# Mutating an antibody Fv against YaaA

The target is the S4 domain-containing protein YaaA from Bacillota.

Target sequence: MTNEIKIDTEFIKLEQLLKLASIVDSGGIAKMIIQDELIKVNGEIETRRGRKLYPGDIVEYQGEIFFIK

Starting VH and VL, each numbered sequentially along its own chain: VH: QVQLVQSGAEVKKPGSSVKVSCKASGYDILYYVHSWVRQAPGQGLEYLGYISPAASEANYNEKFKGRVTITADKSTSTAYMELSSLRSEDTAVYYCARFFKRRYYLTAADVWGQGTMVTVSS VL: DVVMTQSPLSLPVTLGQPASISCRSSQSLVDSDGDTQLNWFQQRPGQSPRRLIYKASNRASGVPDRFSGSGSGTDFTLKISRVEAEDVGVYYCMQGLQLPVTFGQGTKLEIK

Folding the sequences together gives this model.
Amino acid sequence: MTNEIKIDTEFIKLEQLLKLASIVDSGGIAKMIIQDELIKVNGEIETRRGRKLYPGDIVEYQGEIFFIK
Amino acid sequence: QVQLVQSGAEVKKPGSSVKVSCKASGYDILYYVHSWVRQAPGQGLEYLGYISPAASEANYNEKFKGRVTITADKSTSTAYMELSSLRSEDTAVYYCARFFKRRYYLTAADVWGQGTMVTVSS
Amino acid sequence: DVVMTQSPLSLPVTLGQPASISCRSSQSLVDSDGDTQLNWFQQRPGQSPRRLIYKASNRASGVPDRFSGSGSGTDFTLKISRVEAEDVGVYYCMQGLQLPVTFGQGTKLEIK
């Protein structure tokens, strides 16, 4: 399942995406998920909660795909 | 579950064209970049170009510009590569691969098709 | 175009011994995020390439931990700690940071 996430800024940070997509309620939970290697960005494990996400980037979590547009 | 399946081997005469298909399953091709890479017998890998359907964008290696066209059909989940004005040195296995595009560059080639042998001989 | 140079081009290895493959790029592969965009692929005889290493040092899913990558900037190394029979094939480094995508010439690993 692919979810399109529209941004009106140049980028959003990975932890911001997780909150925006309602995957987590808090930055603390976002940090844990990211640091536990549960997130892929563009097919690669990402552990930086401040990773910048630009239009065209793909985030994967638990079989769900988030496309930044 | 995610896979790329390519069309079968082709034998072509010099001066003709070939169109290779690459059917994707397990994901929506709209959001991903599909690149084409070839390998002449006993040789290394050579990039031809990519299609990004979401960006309505294709990019071609300048070496092949004018002879290669890369397209995608979302309704059939299939990417295509057409190479025209074939020469004997175009004899190779042609691969499609799923890449990711970050801003202006490509990362990761995480899924590859099985390859399509194209033989150009008179 | 970014030139990728591998050495050695042919690597006979005794089963169970380590192997090391070098790749050098003509330009830095560090992107604007500080990531080193160097990939390693394995191509077993008669098969498609398979991703082994991304971002110079990270193993792709399902890749055994005997494979490791290192390096940054322009000099990179792929190591296999203990070569197994299934490791026979050709290994390629690849960059996509500057289009066109370019590959090293390949290193053919064989069991001697």

All structures and binding outcomes here are model predictions, not measurements.

## Trial 1: VH Y32W/VL D35E

VH Y32 rests against target I58, while VL D35 forms salt bridges with target R48 and R51. With both enlarged, predicted affinity falls sharply. The variant cannot be placed reliably on the target, so its contacts are unknown. One or both sites may lack room for a bigger side chain.

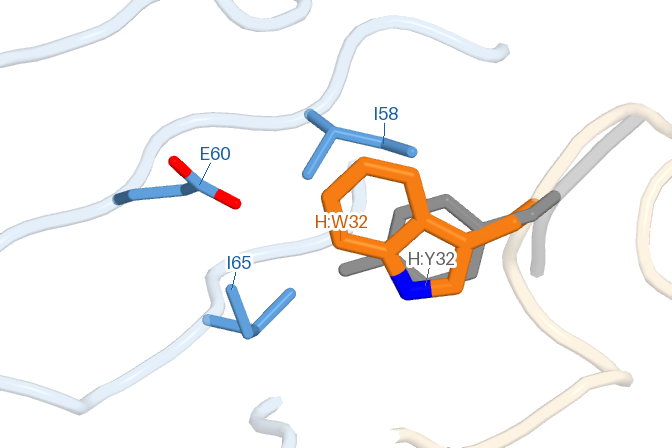
VH Y32W near target I58, E60 and I65, with the old side chain gray, the new one orange and target residues blue. In every panel, a dashed line is a polar contact in that particular model; the text goes by what most predictions agree on, which may be fewer bonds.

## Trial 2: VL Y54R/S61D

VL Y54 lies against target E44 and hydrogen-bonds to the backbone of target I45; VL S61 hydrogen-bonds to target K40. The pair is computed to be unfavorable. VL R54 and D61 form salt bridges with target E44 and K40, respectively, but the backbone bond disappears, as does another from VL R51 to target G43. Charges pay to shed water, so the new bridges may not repay those losses.

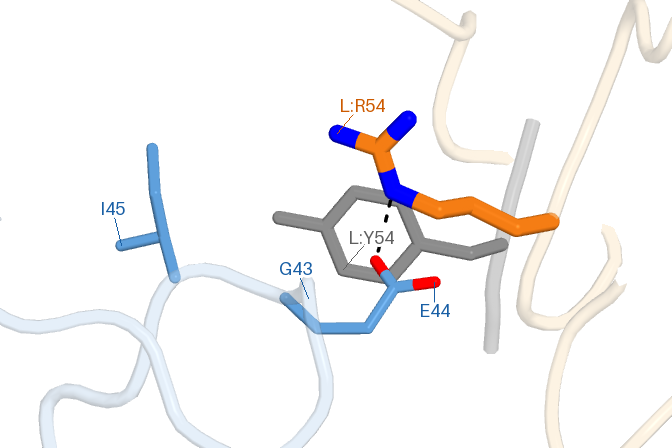
VL Y54R beside target G43, E44 and I45.

## Trial 3: VH F100Y/T107K

VH F100 covers target N42, G43 and I58, and VH T107 only grazes target N42 and E44. Predicted affinity is essentially unchanged, and neither mutation is kept. The tyrosine preserves the ring's contacts. The lysine bridges to target E44 but also approaches target R51, so attraction and repulsion may cancel.

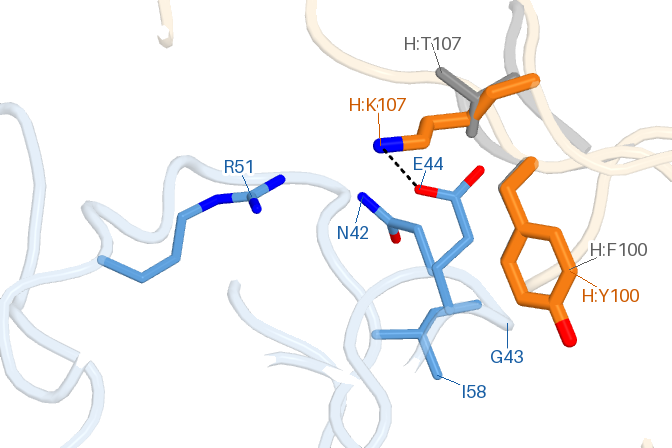
VH F100Y/T107K with target N42, G43, E44, R51 and I58.

## Trial 4: VH F100Y/T107S

The ring over target N42, G43 and I58 again gains a hydroxyl, while the peripheral VH T107 loses a methyl group. The calculation is indifferent to this pair. Contacts stay as they were, suggesting that both conservative mutations are tolerated here.

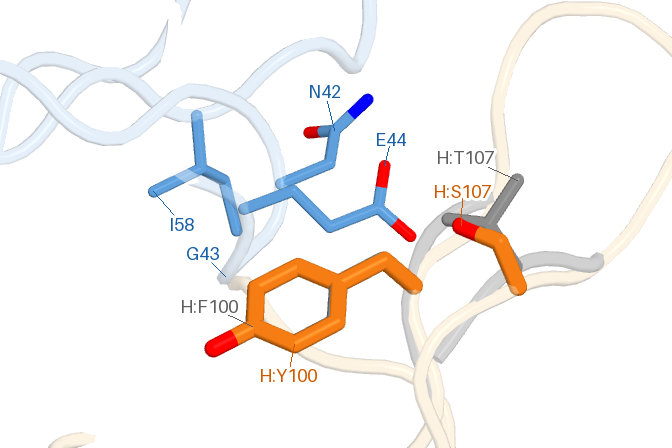
VH F100Y/T107S with target N42, G43, E44 and I58.

## Trial 5: VH A108K/VL D33E

Both original residues make only glancing contact, VH A108 with target N42 and E44, and VL D33 with target R48 and R51. The variant is expected to be a far weaker binder. No dependable structure emerges to explain why. Both new charges look complementary to the nearby target surface, but the longer side chains may not fit.

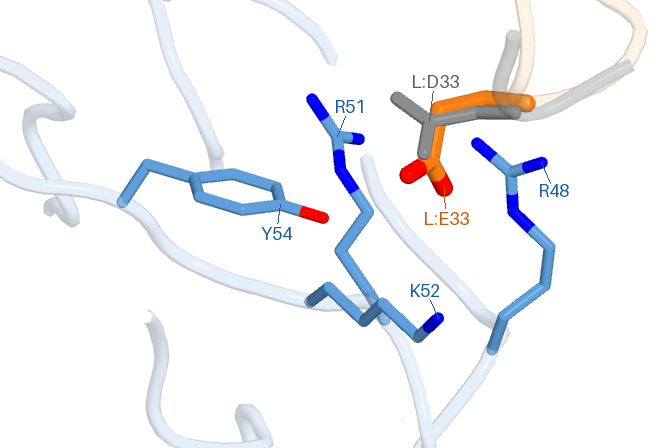
VL D33E near target R48, R51, K52 and Y54.

## Trial 6: VL Y54F/K55S

VL Y54 hydrogen-bonds to the target I45 backbone. VL K55 leans on target E44 and bridges to E46, though close to the target's positive R48 and R51. These mutations are predicted to destabilize the complex. Phenylalanine still meets target E44 but loses the hydrogen bond, and serine gives up the salt bridge. A new bond from VL D33 to target Y54 apparently does not compensate.

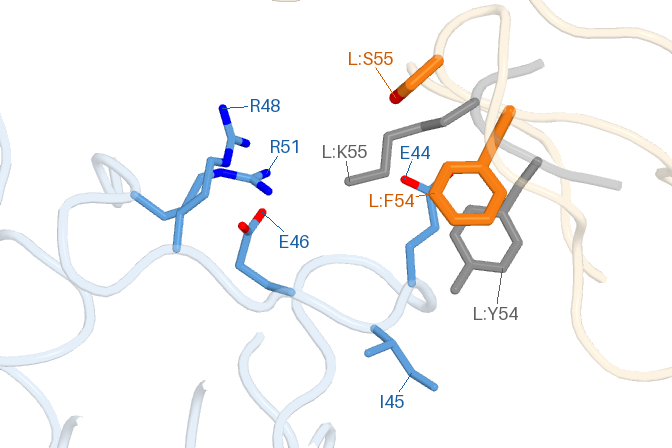
VL Y54F/K55S with target E44, I45, E46, R48 and R51.

## Trial 7: VH A54Y/F100Y

In the starting design, still the running best, VH A54 touches target F67 and VH F100 covers target N42, G43 and I58. Predicted affinity rises with the two tyrosines, and this becomes the running best. Both keep their predecessors' partners. Since VH F100Y appeared in two neutral pairs, a larger surface against target F67 is a plausible explanation, but neither mutation is tested alone.

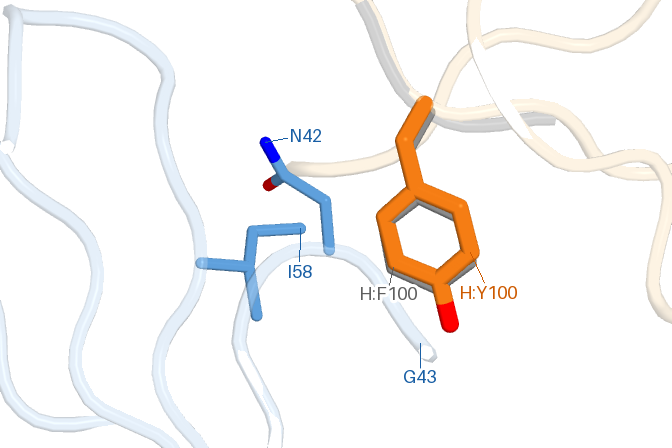
VH F100Y against target N42, G43 and I58.

## Trial 8: VH Y54L/R103G

VH Y54 contacts target F67, while VH R103 bridges to target E10 and lies against target Y54. The calculation strongly disfavors this pair. Leucine still reaches target F67, but glycine makes no lasting contact. Losing the arginine's interactions is a likely cost, and glycine may also loosen CDR-H3.

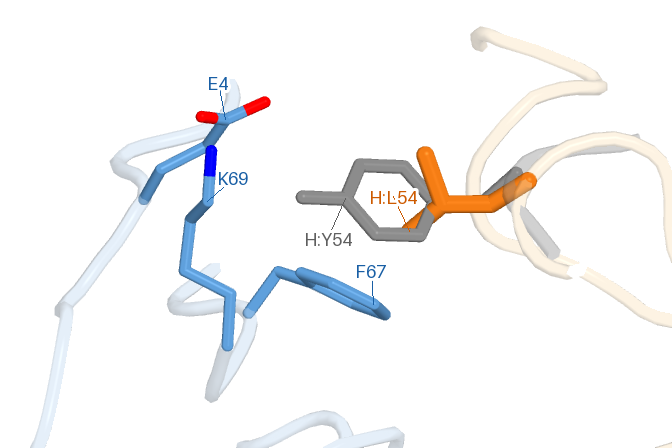
VH Y54L near target E4, F67 and K69.

## Trial 9: VH Y31K/R103V

VH Y31 sits against target T2, E4 and F67, hydrogen-bonding to that glutamate; VH R103 engages target E10 and Y54. Replacing both is computed to be highly unfavorable. The binding arrangement is too uncertain to read, but removing two well-connected side chains plausibly strips anchors from both CDR-H1 and CDR-H3.

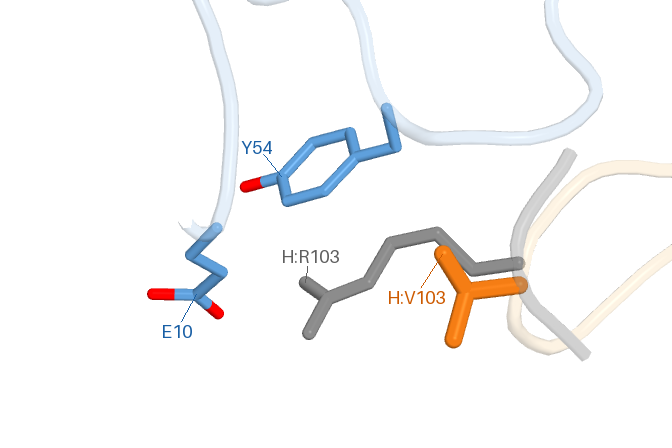
VH R103V near target E10 and Y54, with the variant laid onto the running best's pose.

## Trial 10: VH Y54D/A108G

VH Y54 rests on target F67, and VH A108 brushes target N42 and E44. This variant is expected to be a stronger binder and becomes the running best, retaining VH Y100. Neither new residue holds a steady target contact. Elsewhere, VH R102 settles against target D57, while VL K55 loses a salt bridge to target E44. These contacts do not readily explain the gain, although glycine might let CDR-H3 sit more comfortably.

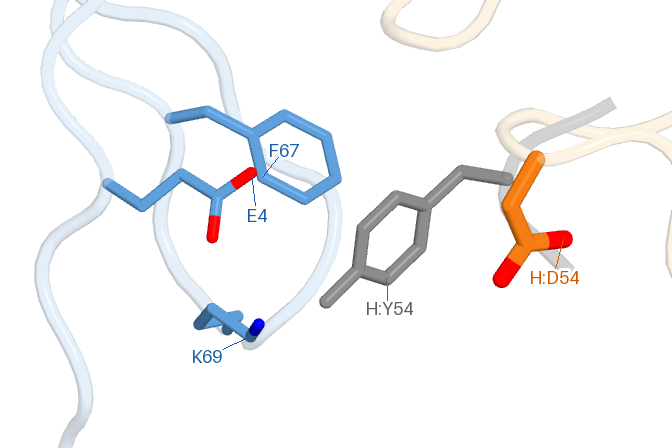
VH Y54D near target E4, F67 and K69.

## Trial 11: VH Y31V/R102D

VH Y31 contacts target T2, E4 and F67. VH R102 bridges to target D57, lies against target Y54 and hydrogen-bonds to the target K52 backbone, despite the like charge of target R51 nearby. Predicted affinity falls steeply. Valine touches target I58 and F67 but loses the bond to target E4. Aspartate pairs with target R51 yet faces the negative target D57. Bridges from VH R103 to target E10 and VL D35 to target R51 also vanish, suggesting that a wider charge network is disrupted.

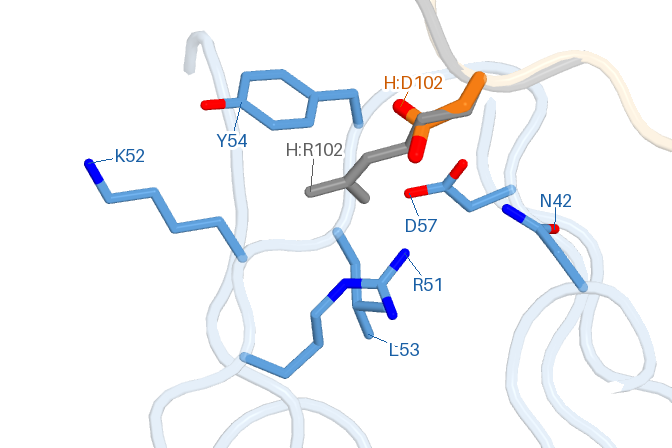
VH R102D among target R51, K52, Y54 and D57.

## Trial 12: VH Y31V/T107Y

Valine again replaces the ring over target T2, E4 and F67, while VH T107, at the fringe of target N42 and E44, becomes tyrosine. The combination is predicted to destabilize the complex greatly. With no trustworthy placement, the cause is uncertain: lost aromatic contact, new crowding or both could be responsible.

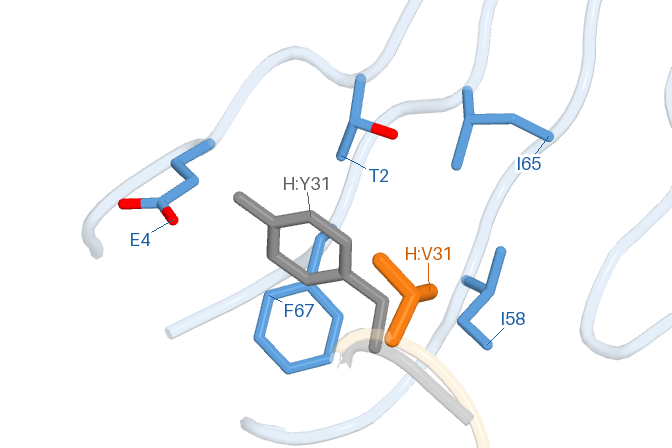
VH Y31V with target T2, E4, I58, I65 and F67.

## Trial 13: VH Y100A/VL D33E

VH Y100 spans target N42, G43 and I58, and VL D33 now makes a backbone hydrogen bond to target R48. A much weaker binder is expected. Alanine reaches only target N42, probably leaving a gap where the ring was. VL E33 bonds to target Y54 instead, and VL D35 loses its bridge to target R51, so either mutation could be costly.

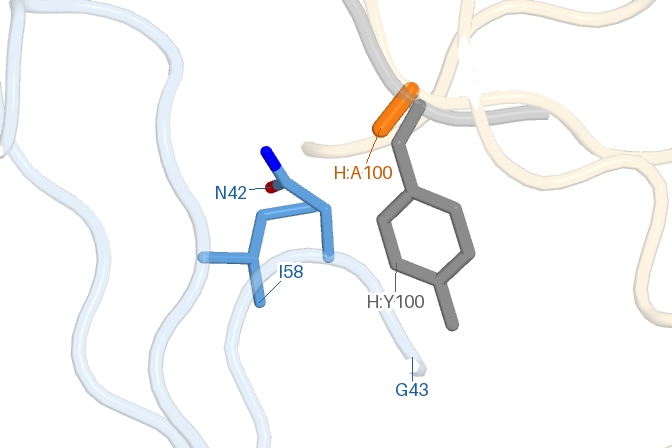
VH Y100A beside target N42, G43 and I58.

## Trial 14: VH D54A/T107S

VH D54 has no persistent target partner, and VH T107 skims target N42 and E44. The pair is disfavored by the calculation. Alanine regains contact with target F67, while serine remains peripheral. The contacts leave the decline unexplained, but together with trial 10 it suggests that touching target F67 is not what matters most at VH 54.

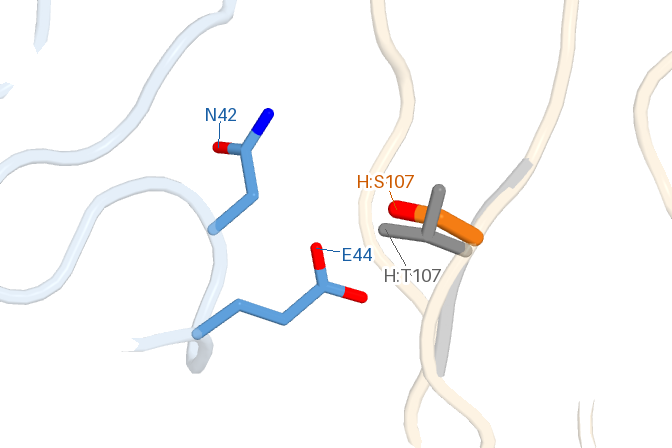
VH T107S near target N42 and E44.

## Trial 15: VH K101L/T107R

VH K101 makes only light contact with target G56 and D57, as VH T107 does with target N42 and E44. These mutations are computed to be very unfavorable. Leucine stays marginal, and arginine bridges to target E44 while approaching target R51. VH R103 loses its bridge to target E10, and VL S61 its bond to target K40. Relocating a positive charge within CDR-H3 may shift the wider interface.

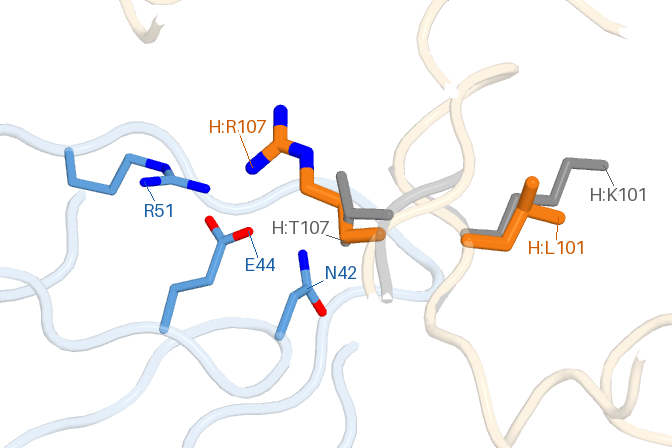
VH K101L/T107R with target N42, E44 and R51.

## Trial 16: VH Y32H/Y100L

Both tyrosines touch target I58, and VH Y100 also covers target N42 and G43. Predicted affinity falls a long way, and the modelled complex is too uncertain to supply contacts. Histidine is smaller and leucine lacks a flat ring, so they may cover this patch poorly.

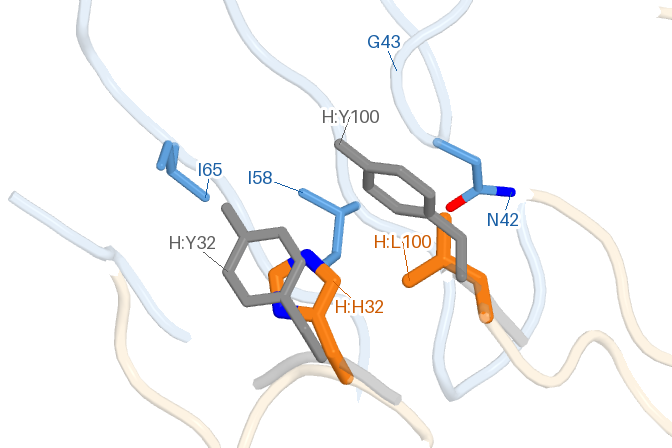
VH Y32H/Y100L with target N42, G43, I58 and I65.

## Trial 17: VH P53S/Y100W

VH P53 just reaches target F67, while VH Y100 lies across target N42, G43 and I58. The calculation heavily disfavors the variant. Tryptophan keeps the same partners, but serine has no steady contact, and hydrogen bonds from VL R51 to target G43 and VL S61 to target K40 are lost. The bulkier ring may displace VL, or losing proline may alter CDR-H2.

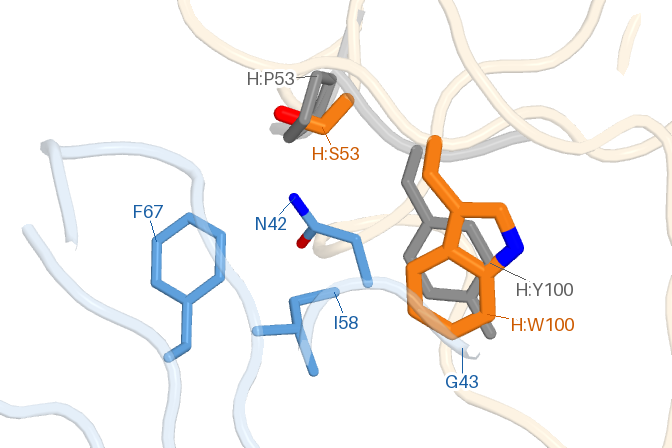
VH P53S/Y100W with target N42, G43, I58 and F67.

## The resulting design

The overall best comes from trial 10 and carries VH A54D/F100Y/A108G relative to the start, with VL unchanged. It is expected to be a much stronger binder than the starting design, and its interface is predicted with confidence.

Final sequences: VH: QVQLVQSGAEVKKPGSSVKVSCKASGYDILYYVHSWVRQAPGQGLEYLGYISPDASEANYNEKFKGRVTITADKSTSTAYMELSSLRSEDTAVYYCARFYKRRYYLTGADVWGQGTMVTVSS VL: DVVMTQSPLSLPVTLGQPASISCRSSQSLVDSDGDTQLNWFQQRPGQSPRRLIYKASNRASGVPDRFSGSGSGTDFTLKISRVEAEDVGVYYCMQGLQLPVTFGQGTKLEIK

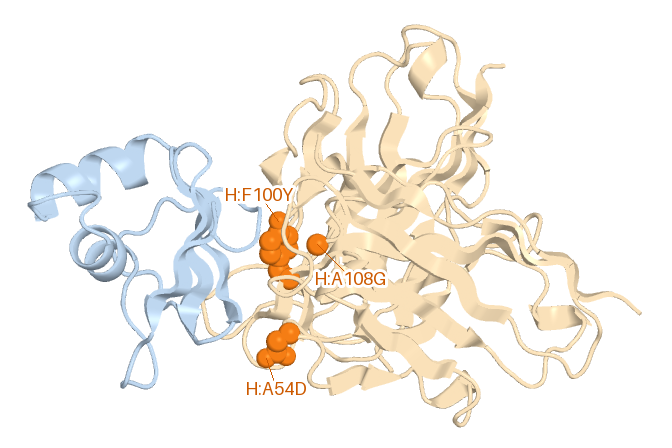
The whole final complex, with the target pale blue, the binder pale orange and side chains that differ from the start as orange spheres.

## What YaaA wants from a binder

Because mutations came in pairs, preferences at single positions are inferences. The predictions favor aromatic coverage: VH Y31 over target T2, E4 and F67, VH Y32 on target I58, and tyrosine or phenylalanine at VH 100 across target N42, G43 and I58.

They also favor precisely placed charges, with VH R102 and R103 facing target D57 and E10, and the short aspartates VL D33 and D35 near target R48 and R51. Hydrogen bonds complete the interface, from VL R51 and Y54 to the target backbone at G43 and I45, and from VL S61 to target K40. VH D54 and G108 are favored together despite lacking steady contacts.

The predictions argue against markedly resizing the aromatic residues, removing the contacting CDR-H3 arginines, lengthening the VL aspartates or trading backbone hydrogen bonds for salt bridges. Larger side chains at VH 107 or 108 bring no predicted gain in any pairing tried.